The binder covered a patch of short helical stretches and the strands and loops beside them on a LytTR-family two-component transcriptional regulator from Bacteroidota. This surface mixes acidic and basic side chains with a tyrosine, a histidine and several aliphatic residues.

Target sequence, which may represent one domain of the protein: MIRTVIIDDEARSRETIREMIRLYCSNAEVVAEAEDVRSGISVIRAQKPDLVILDIKMPDGSGFDLLRQIMPVDFRVIFVTAFEEYAIKAFKFNAVDYITKPVDPIELQVAIDRVSKIIETGNINNQLQKMMDGFGKPAPQDNKKIILKTADTIHVLEFDDILRCESDRNYTVFILENGERIMVSKSIKEYETVLEENNFCRIHQSHIINLAHLRKFKKDELICVLKDNSEIPVAYRKRDDLLKVLRNL

Starting sequence of the 94-residue minibinder: SLYDKIKNFFEKLFGDKDSLEKLKNAKTADEVLKVMYDFAEKLKKEEPEVALTDDELDKGEDIARQAVLKAPKDENGNIKRGIIGKIQDVMASQ

The predicted pose of the binder on its target:
């Protein structure tokens, strides 16, 4: 049961989100609400939630100001806001998702399910580490790893944990199998060679996908569908290269 | 500007009788993009001074894909008609 706090300055928005969670998100419950940065911090500290659903603009500051004041955070964040232009910044705070108002119940449900998957994956990793510590021997290391540096974290990932990455101007967003998104301040071109050496394919100027997680290629639509059901466009000039790669799988 | 170049590219495509006819008959995103890229090659050969770079073509492709997404579909998922108008609408919204 994901314990959720809603922080939004509009009472109607909080009511809508609360009712969508009650009706459509059986794995989550709203334990408290707040209407501004100051009361949001107080509620988070009192409730110690698993998830905070957070608006960006509030009377006494932004949702980003809230996160800066309470770092380090030990909860997950979904931004719900009328403002699309802050999506890049939201990923710098390792938000699970960024949802624009008006809130779609299906989109919110998918985002909350992603939070559940992230929590479950973290618990599994802790159990495996405890087993390895109990044996006193390191596990075999056959898989190659990639290092992704963010402003405050060094991520050490196996390539198979990554579904795809996408370009956002001078930034690259890595989308992991567990639903986590990691933004790095390097262009997607800087990762192309190392990723393609490890079973990834640059299918679009903005997208590199992991072929290990490819479910299907829709030839008429020029769309790759990955195991998380994401639909990634294939640039026309990459079409024949992709078909060649797929014949050799 | 970049969007002015892309707008000019599509205007030239719509003015090419062969390309326009193929675009009107295109049923899938693949067919729309084939028309677009075939015309881009023709333009590169015949009028290189106004041809789009690969990066500019990729942006033009994004516009065409948005237009395909918004275009009315039949029961088989094929484009019914109106793709030219949808491309113009998407360009106007840039």
């Amino acid at each position: 049961m994901i314990r959720t706090v809603i922080i939004d300055d509009e009472a109607r928005s909080r009511e809508t989100i609360r009712e969508m969670i009650r009706l459509y998100c059986s794995n989550a419950e709203v334990v408290a609400e707040a209407e501004d940065v100051r009361s949001g911090i107080s509620v988070i500290r009192a409730q110690k939630p698993d998830l905070v659903i957070l608006d960006i603009k509030m009377p006494d500051g932004s949702g980003f100001d809230l996160l800066r004041q309470i770092m380090p955070v030990d909860f997950r964040v979904i931004f719900v806001t009328a403002f699309e232009e802050y999506a890049i910044k939201a990923f710098k705070f390792n938000a699970v998702d960024y949802i624009t108002k008006p809130v779609d119940p299906i989109e919110l449900q998918v985002a909350i399910d992603r939070v559940s998957k992230i929590i479950e994956t973290g618990n599994i990793n802790n159990q495996l580490q405890k087993m390895m510590d109990g044996f006193g021997k390191p596990a075999p290391q056959d898989n190659k790893k990639i290092i992704l540096k963010t402003a405050d974290t060094i991520h050490v990932l196996e390539f198979d944990d990554i579904l795809r990455c996408e370009s956002d101007r001078n930034y690259t967003v890595f989308i992991l199998e567990n639903g986590e998104r990691i933004m790095v301040s390097k262009s997607i071109k800087e990762y192309e060679t190392v990723l393609e050496e490890n079973n990834f394919c640059r299918i679009h100027q903005s997208h590199i996908i992991n072929l290990a997680h490819l479910r299907k290629f829709k030839k008429d639509e020029l769309i790759c569908v990955l195991k998380d059901n994401s639909e990634i466009p294939v640039a026309y000039r990459k079409r024949d290269d992709l078909l060649k790669v797929l014949r050799n799988l | 500007s970049l969007y002015d170049k892309i707008k000019n590219f599509f205007e030239k495509l719509f003015g090419d009788k062969d390309s326009l006819e193929k675009l009107k008959n295109a049923k899938t995103a693949d067919e729309v993009l084939k028309v677009m890229y075939d015309f881009a090659e023709k333009l590169k050969k015949e009028e290189p001074e106004v041809a789009l770079t690969d990066d500019e073509l990729d942006k033009g492709e994004d516009i065409a894909r948005q237009a395909v997404l918004k275009a009315p579909k039949d029961e088989n998922g094929n484009i019914k008609r109106g793709i030219i108008g949808k491309i113009q609408d998407v360009m106007a919204s840039q």

All structures and outcomes described here were computed, and none was measured. The starting binder met the target mainly through its third and fourth helices. Each design made one change to the running best, initially the starting sequence, and was compared with it.

## Design 1: E61M

E61, in the binder's fourth helix, lay against target A235 and Y236 and hydrogen-bonded to the Y236 backbone. With E61M present, the binder's hold on the target was predicted to loosen. The variant could not be placed with confidence. Methionine cannot reproduce the hydrogen bonding of a carboxylate, which may explain the loss.

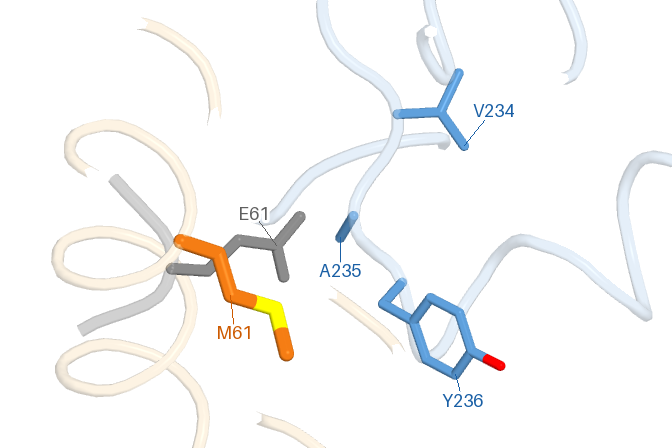
E61M beside target V234, A235 and Y236, with the old side chain in gray, the new one in orange and target residues in blue, as in all the close-ups. Each close-up shows one of several predicted models, with close polar atoms joined by dashes; the text follows the consensus of the predictions, so the two can differ.

## Design 2: T28D

T28, in the loop leading into the binder's third helix, rested against target D220. Predicted affinity for T28D was severely compromised. No reliable complex emerged, but a negative charge placed next to the target's aspartate could plausibly have repelled it.

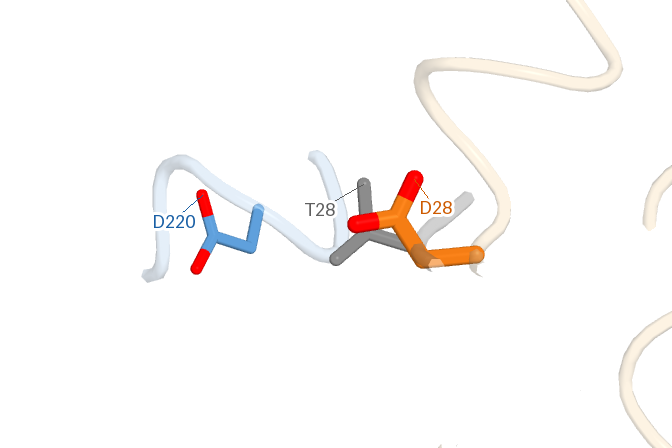
T28D beside target D220.

## Design 3: D54R

D54, in the fourth helix, touched target R237. The sequence containing D54R was predicted to bind about as tightly as before, and the change was not kept. R54 still lay against R237 despite their like charges. Elsewhere, binder D30 gained packing against target R239, while binder D62 lost its hydrogen bond to target H204. Position 54 apparently did not depend on charge pairing.

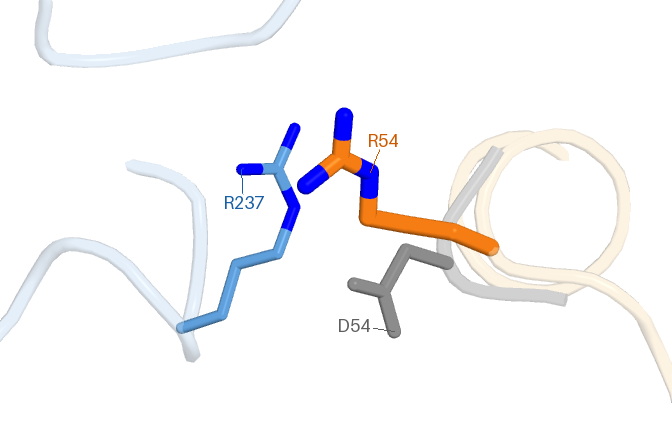
D54R beside target R237.

## Design 4: K59R

K59, also in the fourth helix, only grazed target Q205. With K59R in place, the modelled hold stayed about the same, and the starting sequence remained the running best. R59 formed no lasting contact with the target, consistent with a neutral exchange at the edge of the site.

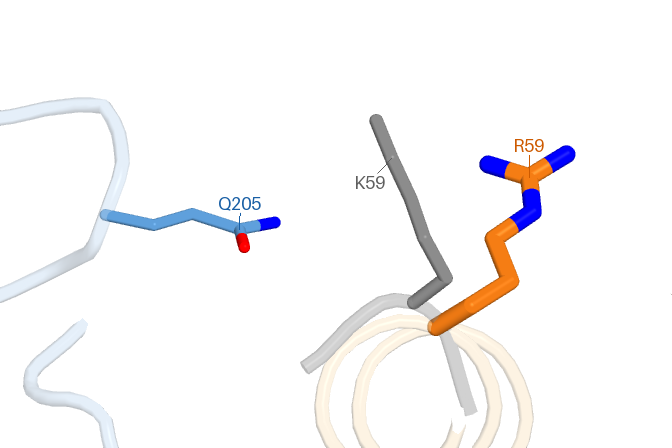
K59R near target Q205.

## Design 5: D30E

D30, in the third helix, lay against target D220 and L222, formed a salt bridge with R239, and shared a backbone-to-backbone hydrogen bond with D220. Predicted affinity improved with D30E, which became the running best. E30 retained these interactions and also packed against R239. Its extra methylene group probably gave it a better reach along the arginine, enough to offset having its charge close to that of D220.

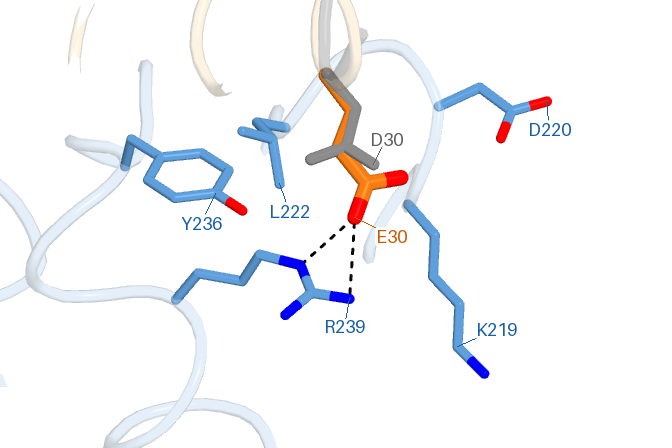
D30E among target K219, D220, L222, Y236 and R239.

## Design 6: D58S

D58, in the fourth helix, touched target Q205 and formed a salt bridge with R237. The sequence containing D58S was predicted to bind more loosely. S58 hydrogen-bonded to Q205, and binder D54 took up a salt bridge with R237, while binder R65 lost its packing against target L222. The replacement interactions seemingly did not make up for removing the acid at position 58.

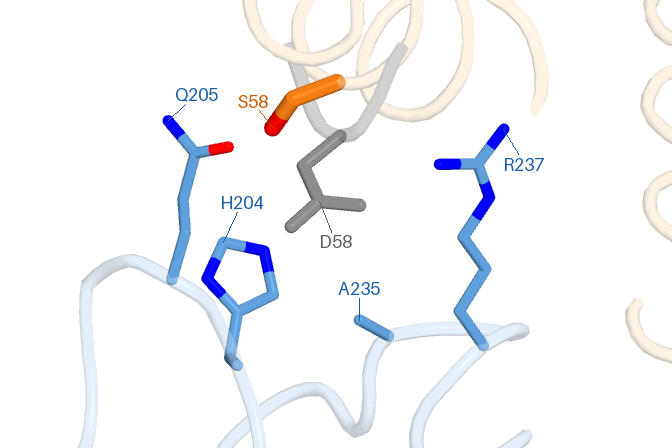
D58S with target H204, Q205, A235 and R237.

## Design 7: A29R

A29, at the start of the third helix, sat against target E221, and its backbone hydrogen-bonded to that of D220. With A29R present, the hold was expected to loosen greatly. The binder had no dependable modelled position. An arginine might seem suited to these acidic neighbors, but the close approach of the backbones probably left too little room for it.

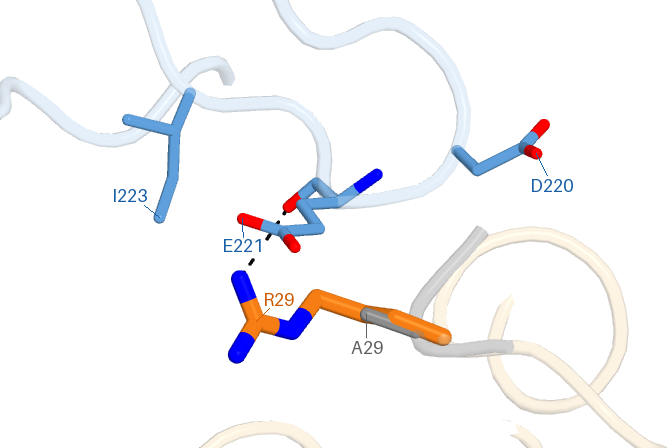
A29R near target D220, E221 and I223.

## Design 8: K59R

K59R was tried again, now alongside E30, where K59 still only brushed target Q205. Predicted affinity improved, and D30E/K59R became the running best. R59 made glancing contact with target Q205 and S206, and neighboring binder D58 gained packing against target H204. Any benefit may therefore have been indirect. These small differences do not clearly explain why the same change had been neutral earlier.

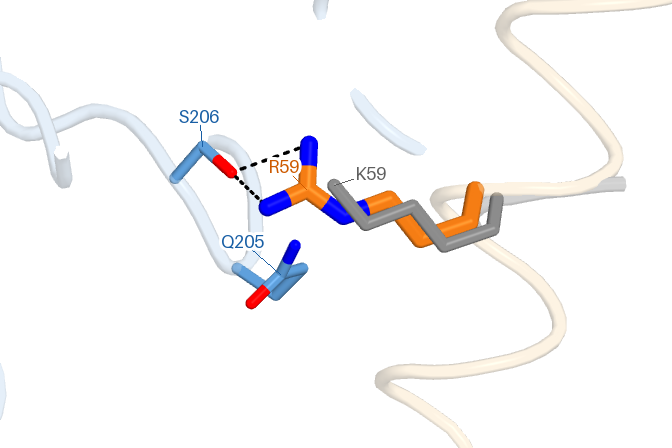
K59R near target Q205 and S206.

## Design 9: E47D

E47 lay in a binder loop and had no persistent contact with the target. The sequence containing E47D was predicted to bind far more loosely. D47 also stayed clear of the target, but contacts shifted along the fourth helix. Binder D55 lost its contact with target Q205, and D58 lost both its packing against H204 and its hydrogen bond to the Q205 backbone. D58 and E61 gained packing against target R237 and Y236, respectively. The shorter side chain may have altered how the loop positioned that helix.

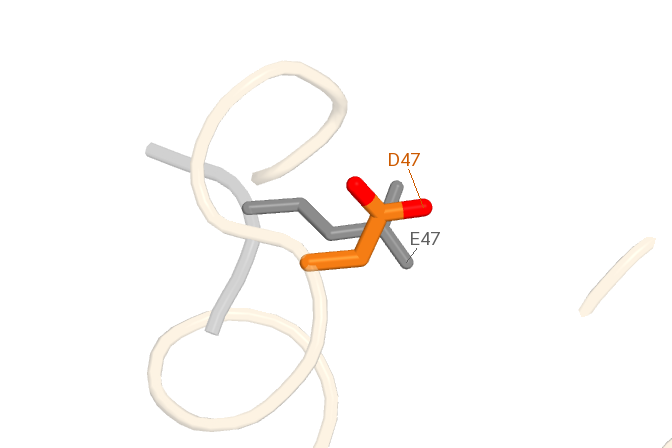
E47D, with no target residue close enough to be drawn.

## Design 10: A29K

In the running best, binder A29 still nestled against target E221. With A29K present, the predicted hold weakened sharply. As with arginine, no trustworthy arrangement of the complex was found. The two results suggested that a long, basic side chain did not fit here, although they could not separate size from charge.

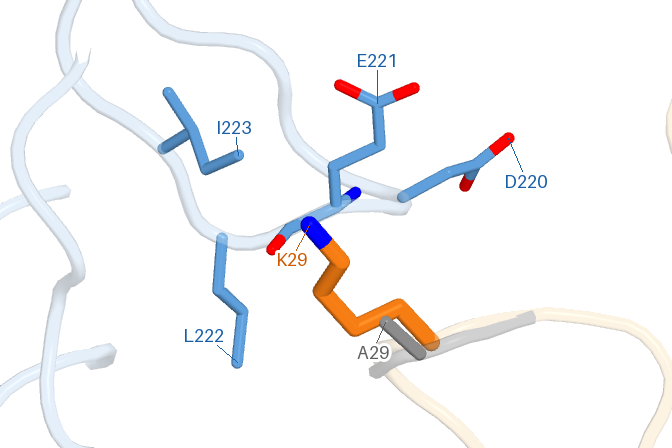
A29K laid onto the earlier design's pose, near target D220, E221, L222 and I223.

## Design 11: N78K

N78, in a binder loop beyond the fourth helix, did not regularly touch the target. Predicted affinity for N78K was essentially unaltered, and the change was not carried forward. K78 formed a salt bridge with target D220, while binder D58 lost its packing against target H204. The gain and loss may have cancelled, or a salt bridge from a loop may simply have contributed little.

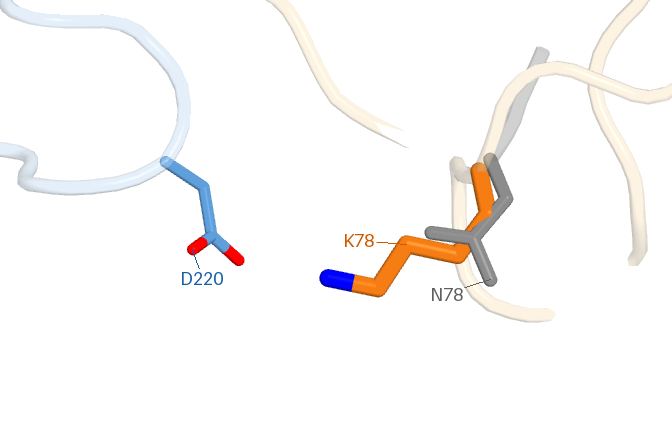
N78K beside target D220.

## Design 12: E30F

Binder E30 lay against target D220, L222 and R239, pairing its charge with R239. The sequence containing E30F was predicted to bind less tightly. F30 preserved that packing and the backbone hydrogen bond to D220, and it also reached Y236, but the salt bridge was gone. Since both aspartate and glutamate had made that bridge, the position appeared to value an acid above extra hydrophobic surface.

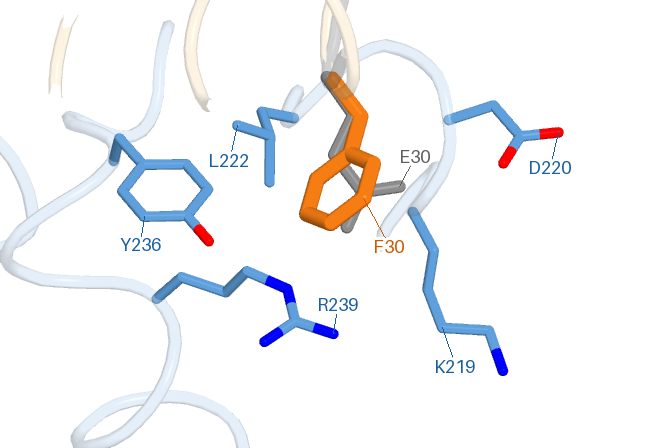
E30F among target K219, D220, L222, Y236 and R239.

## Design 13: Y37K

Y37, in the third helix, packed against target Y236 and R237. With Y37K in place, the hold was predicted to loosen considerably. K37 touched Y236 but no longer R237. The change removed a broad aromatic surface and introduced a positive charge in the vicinity of the target's arginine, and either could have contributed.

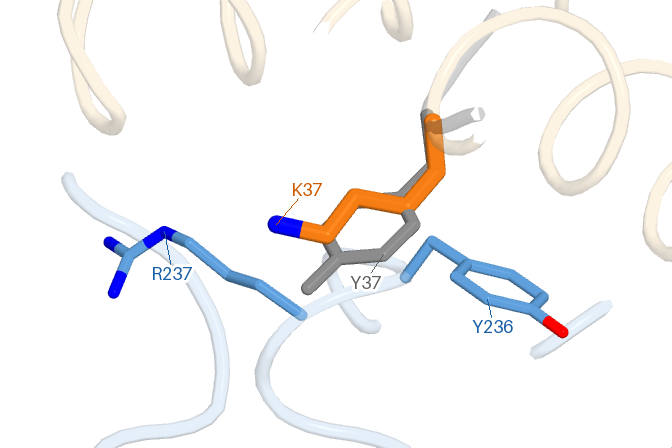
Y37K beside target Y236 and R237.

## Design 14: D62T

D62, in the fourth helix, hydrogen-bonded to target H204. Predicted affinity for D62T was badly compromised. T62 made no sustained contact with the target. Binder D55 also lost touch with target Q205, and D58 gave up its contacts with H204 and the Q205 backbone. The bond from D62 to the histidine probably helped to seat this whole stretch of helix.

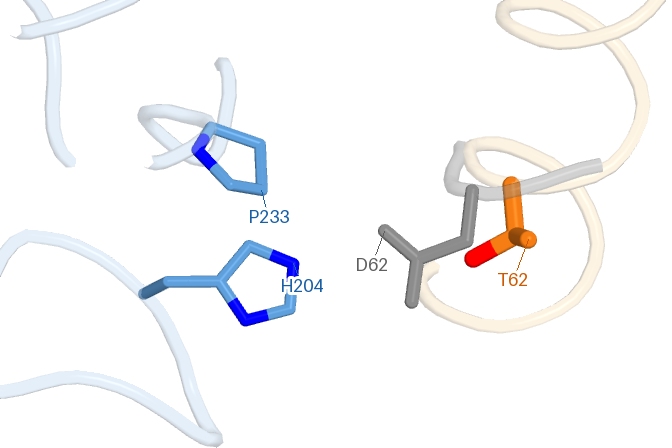
D62T near target H204 and P233.

## Design 15: Y37N

This design returned to binder Y37 and its packing against target Y236 and R237. The sequence containing Y37N was predicted to bind more loosely. N37 kept contact with Y236 but not R237, and binder E61 gained packing against Y236. Because a neutral replacement also fell short, the ring itself probably mattered, while lysine's charge may explain its heavier penalty.

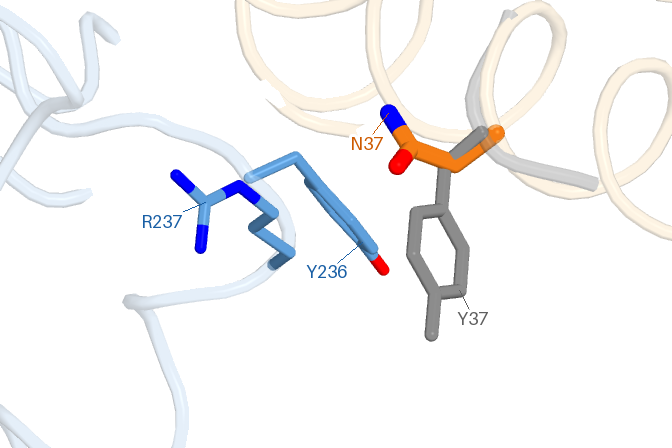
Y37N beside target Y236 and R237.

## Design 16: K80D

K80 occupied a binder loop and made no stable contact with the target. With K80D present, the hold was predicted to tighten, and the change joined the running best. D80 did not engage the target either. Instead, binder E61, D62 and R65 gained packing against target Y236, H204 and I223, respectively, while R65 lost its packing and backbone hydrogen bond with L222. The charge reversal may have subtly repositioned the fourth helix, but the contacts do not show how.

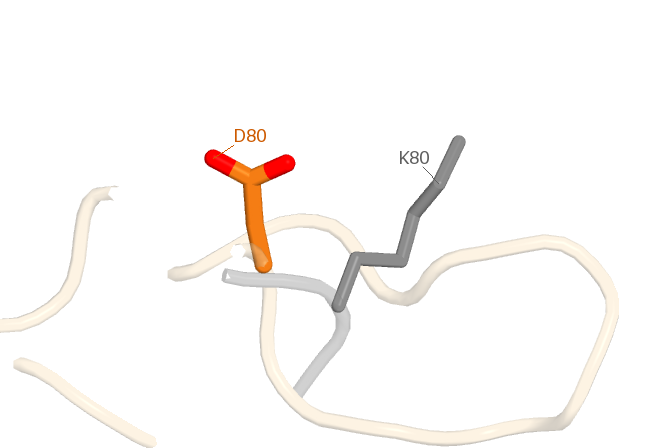
K80D, with no target residue near enough to be drawn.

## Design 17: R65K

R65, in the fourth helix, hydrogen-bonded to the backbones of target E221 and V234 and lay against I223 and P233. Predicted affinity for R65K fell steeply. The binding geometry became uncertain even though the positive charge was retained. Arginine's guanidinium group can donate hydrogen bonds across a wide span, and lysine's compact amino group probably could not bridge the same backbone sites.

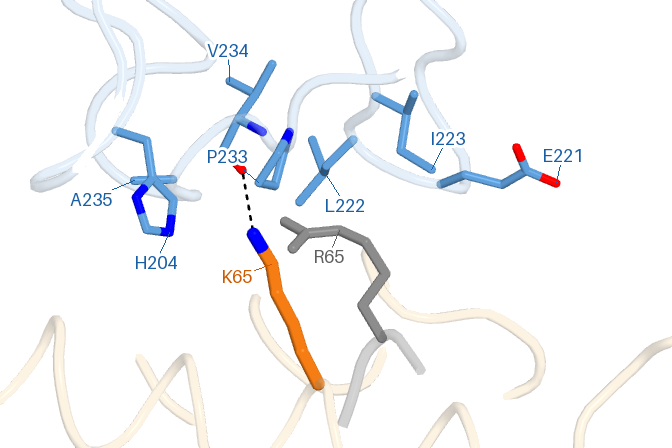
R65K with target H204, E221, L222, I223, P233, V234 and A235.

## What the target wants from a binder

The best design overall was D30E/K59R/K80D. It was predicted to bind far better than the starting sequence, with a confidently modelled interface.

Final sequence: SLYDKIKNFFEKLFGDKDSLEKLKNAKTAEEVLKVMYDFAEKLKKEEPEVALTDDELDRGEDIARQAVLKAPKDENGNIDRGIIGKIQDVMASQ

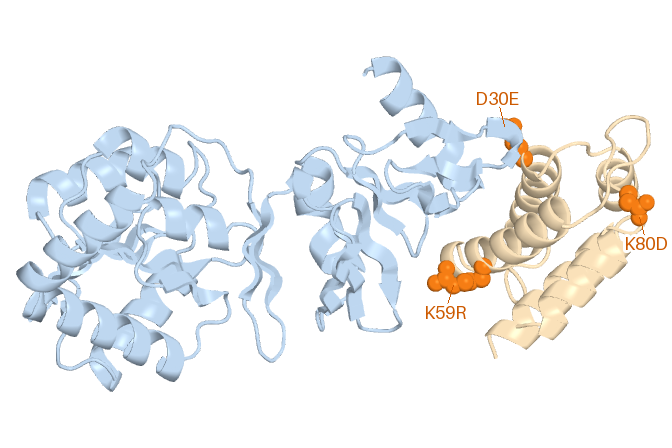
The final complex, with the target in pale blue, the binder in pale orange and the side chains that differ from the start as orange spheres.

Along the binder's third helix, the predictions favored a small residue at position 29, close to target D220 and E221, and an acid at position 30, preferably glutamate, to pair with target R239. They also favored an aromatic ring at position 37 against target Y236 and R237. Binder L33 and K34 added packing against Y236 but were not varied.

Along the fourth helix, they favored acids at position 58 for target R237, at 61 for the Y236 backbone and at 62 for H204. Position 65 called for arginine to bridge the backbones of target E221 and V234. Positions 54 and 78 tolerated basic replacements without a predicted gain. R59 and D80 helped in the backgrounds where they were kept, probably indirectly.

The predictions argued against an acid at position 28, long basic side chains at 29, loss of the ring at 37, and neutral replacements for the acids at 30, 58, 61 and 62. Even conservative changes needed caution, since both R65K at the interface and E47D away from it carried large predicted penalties.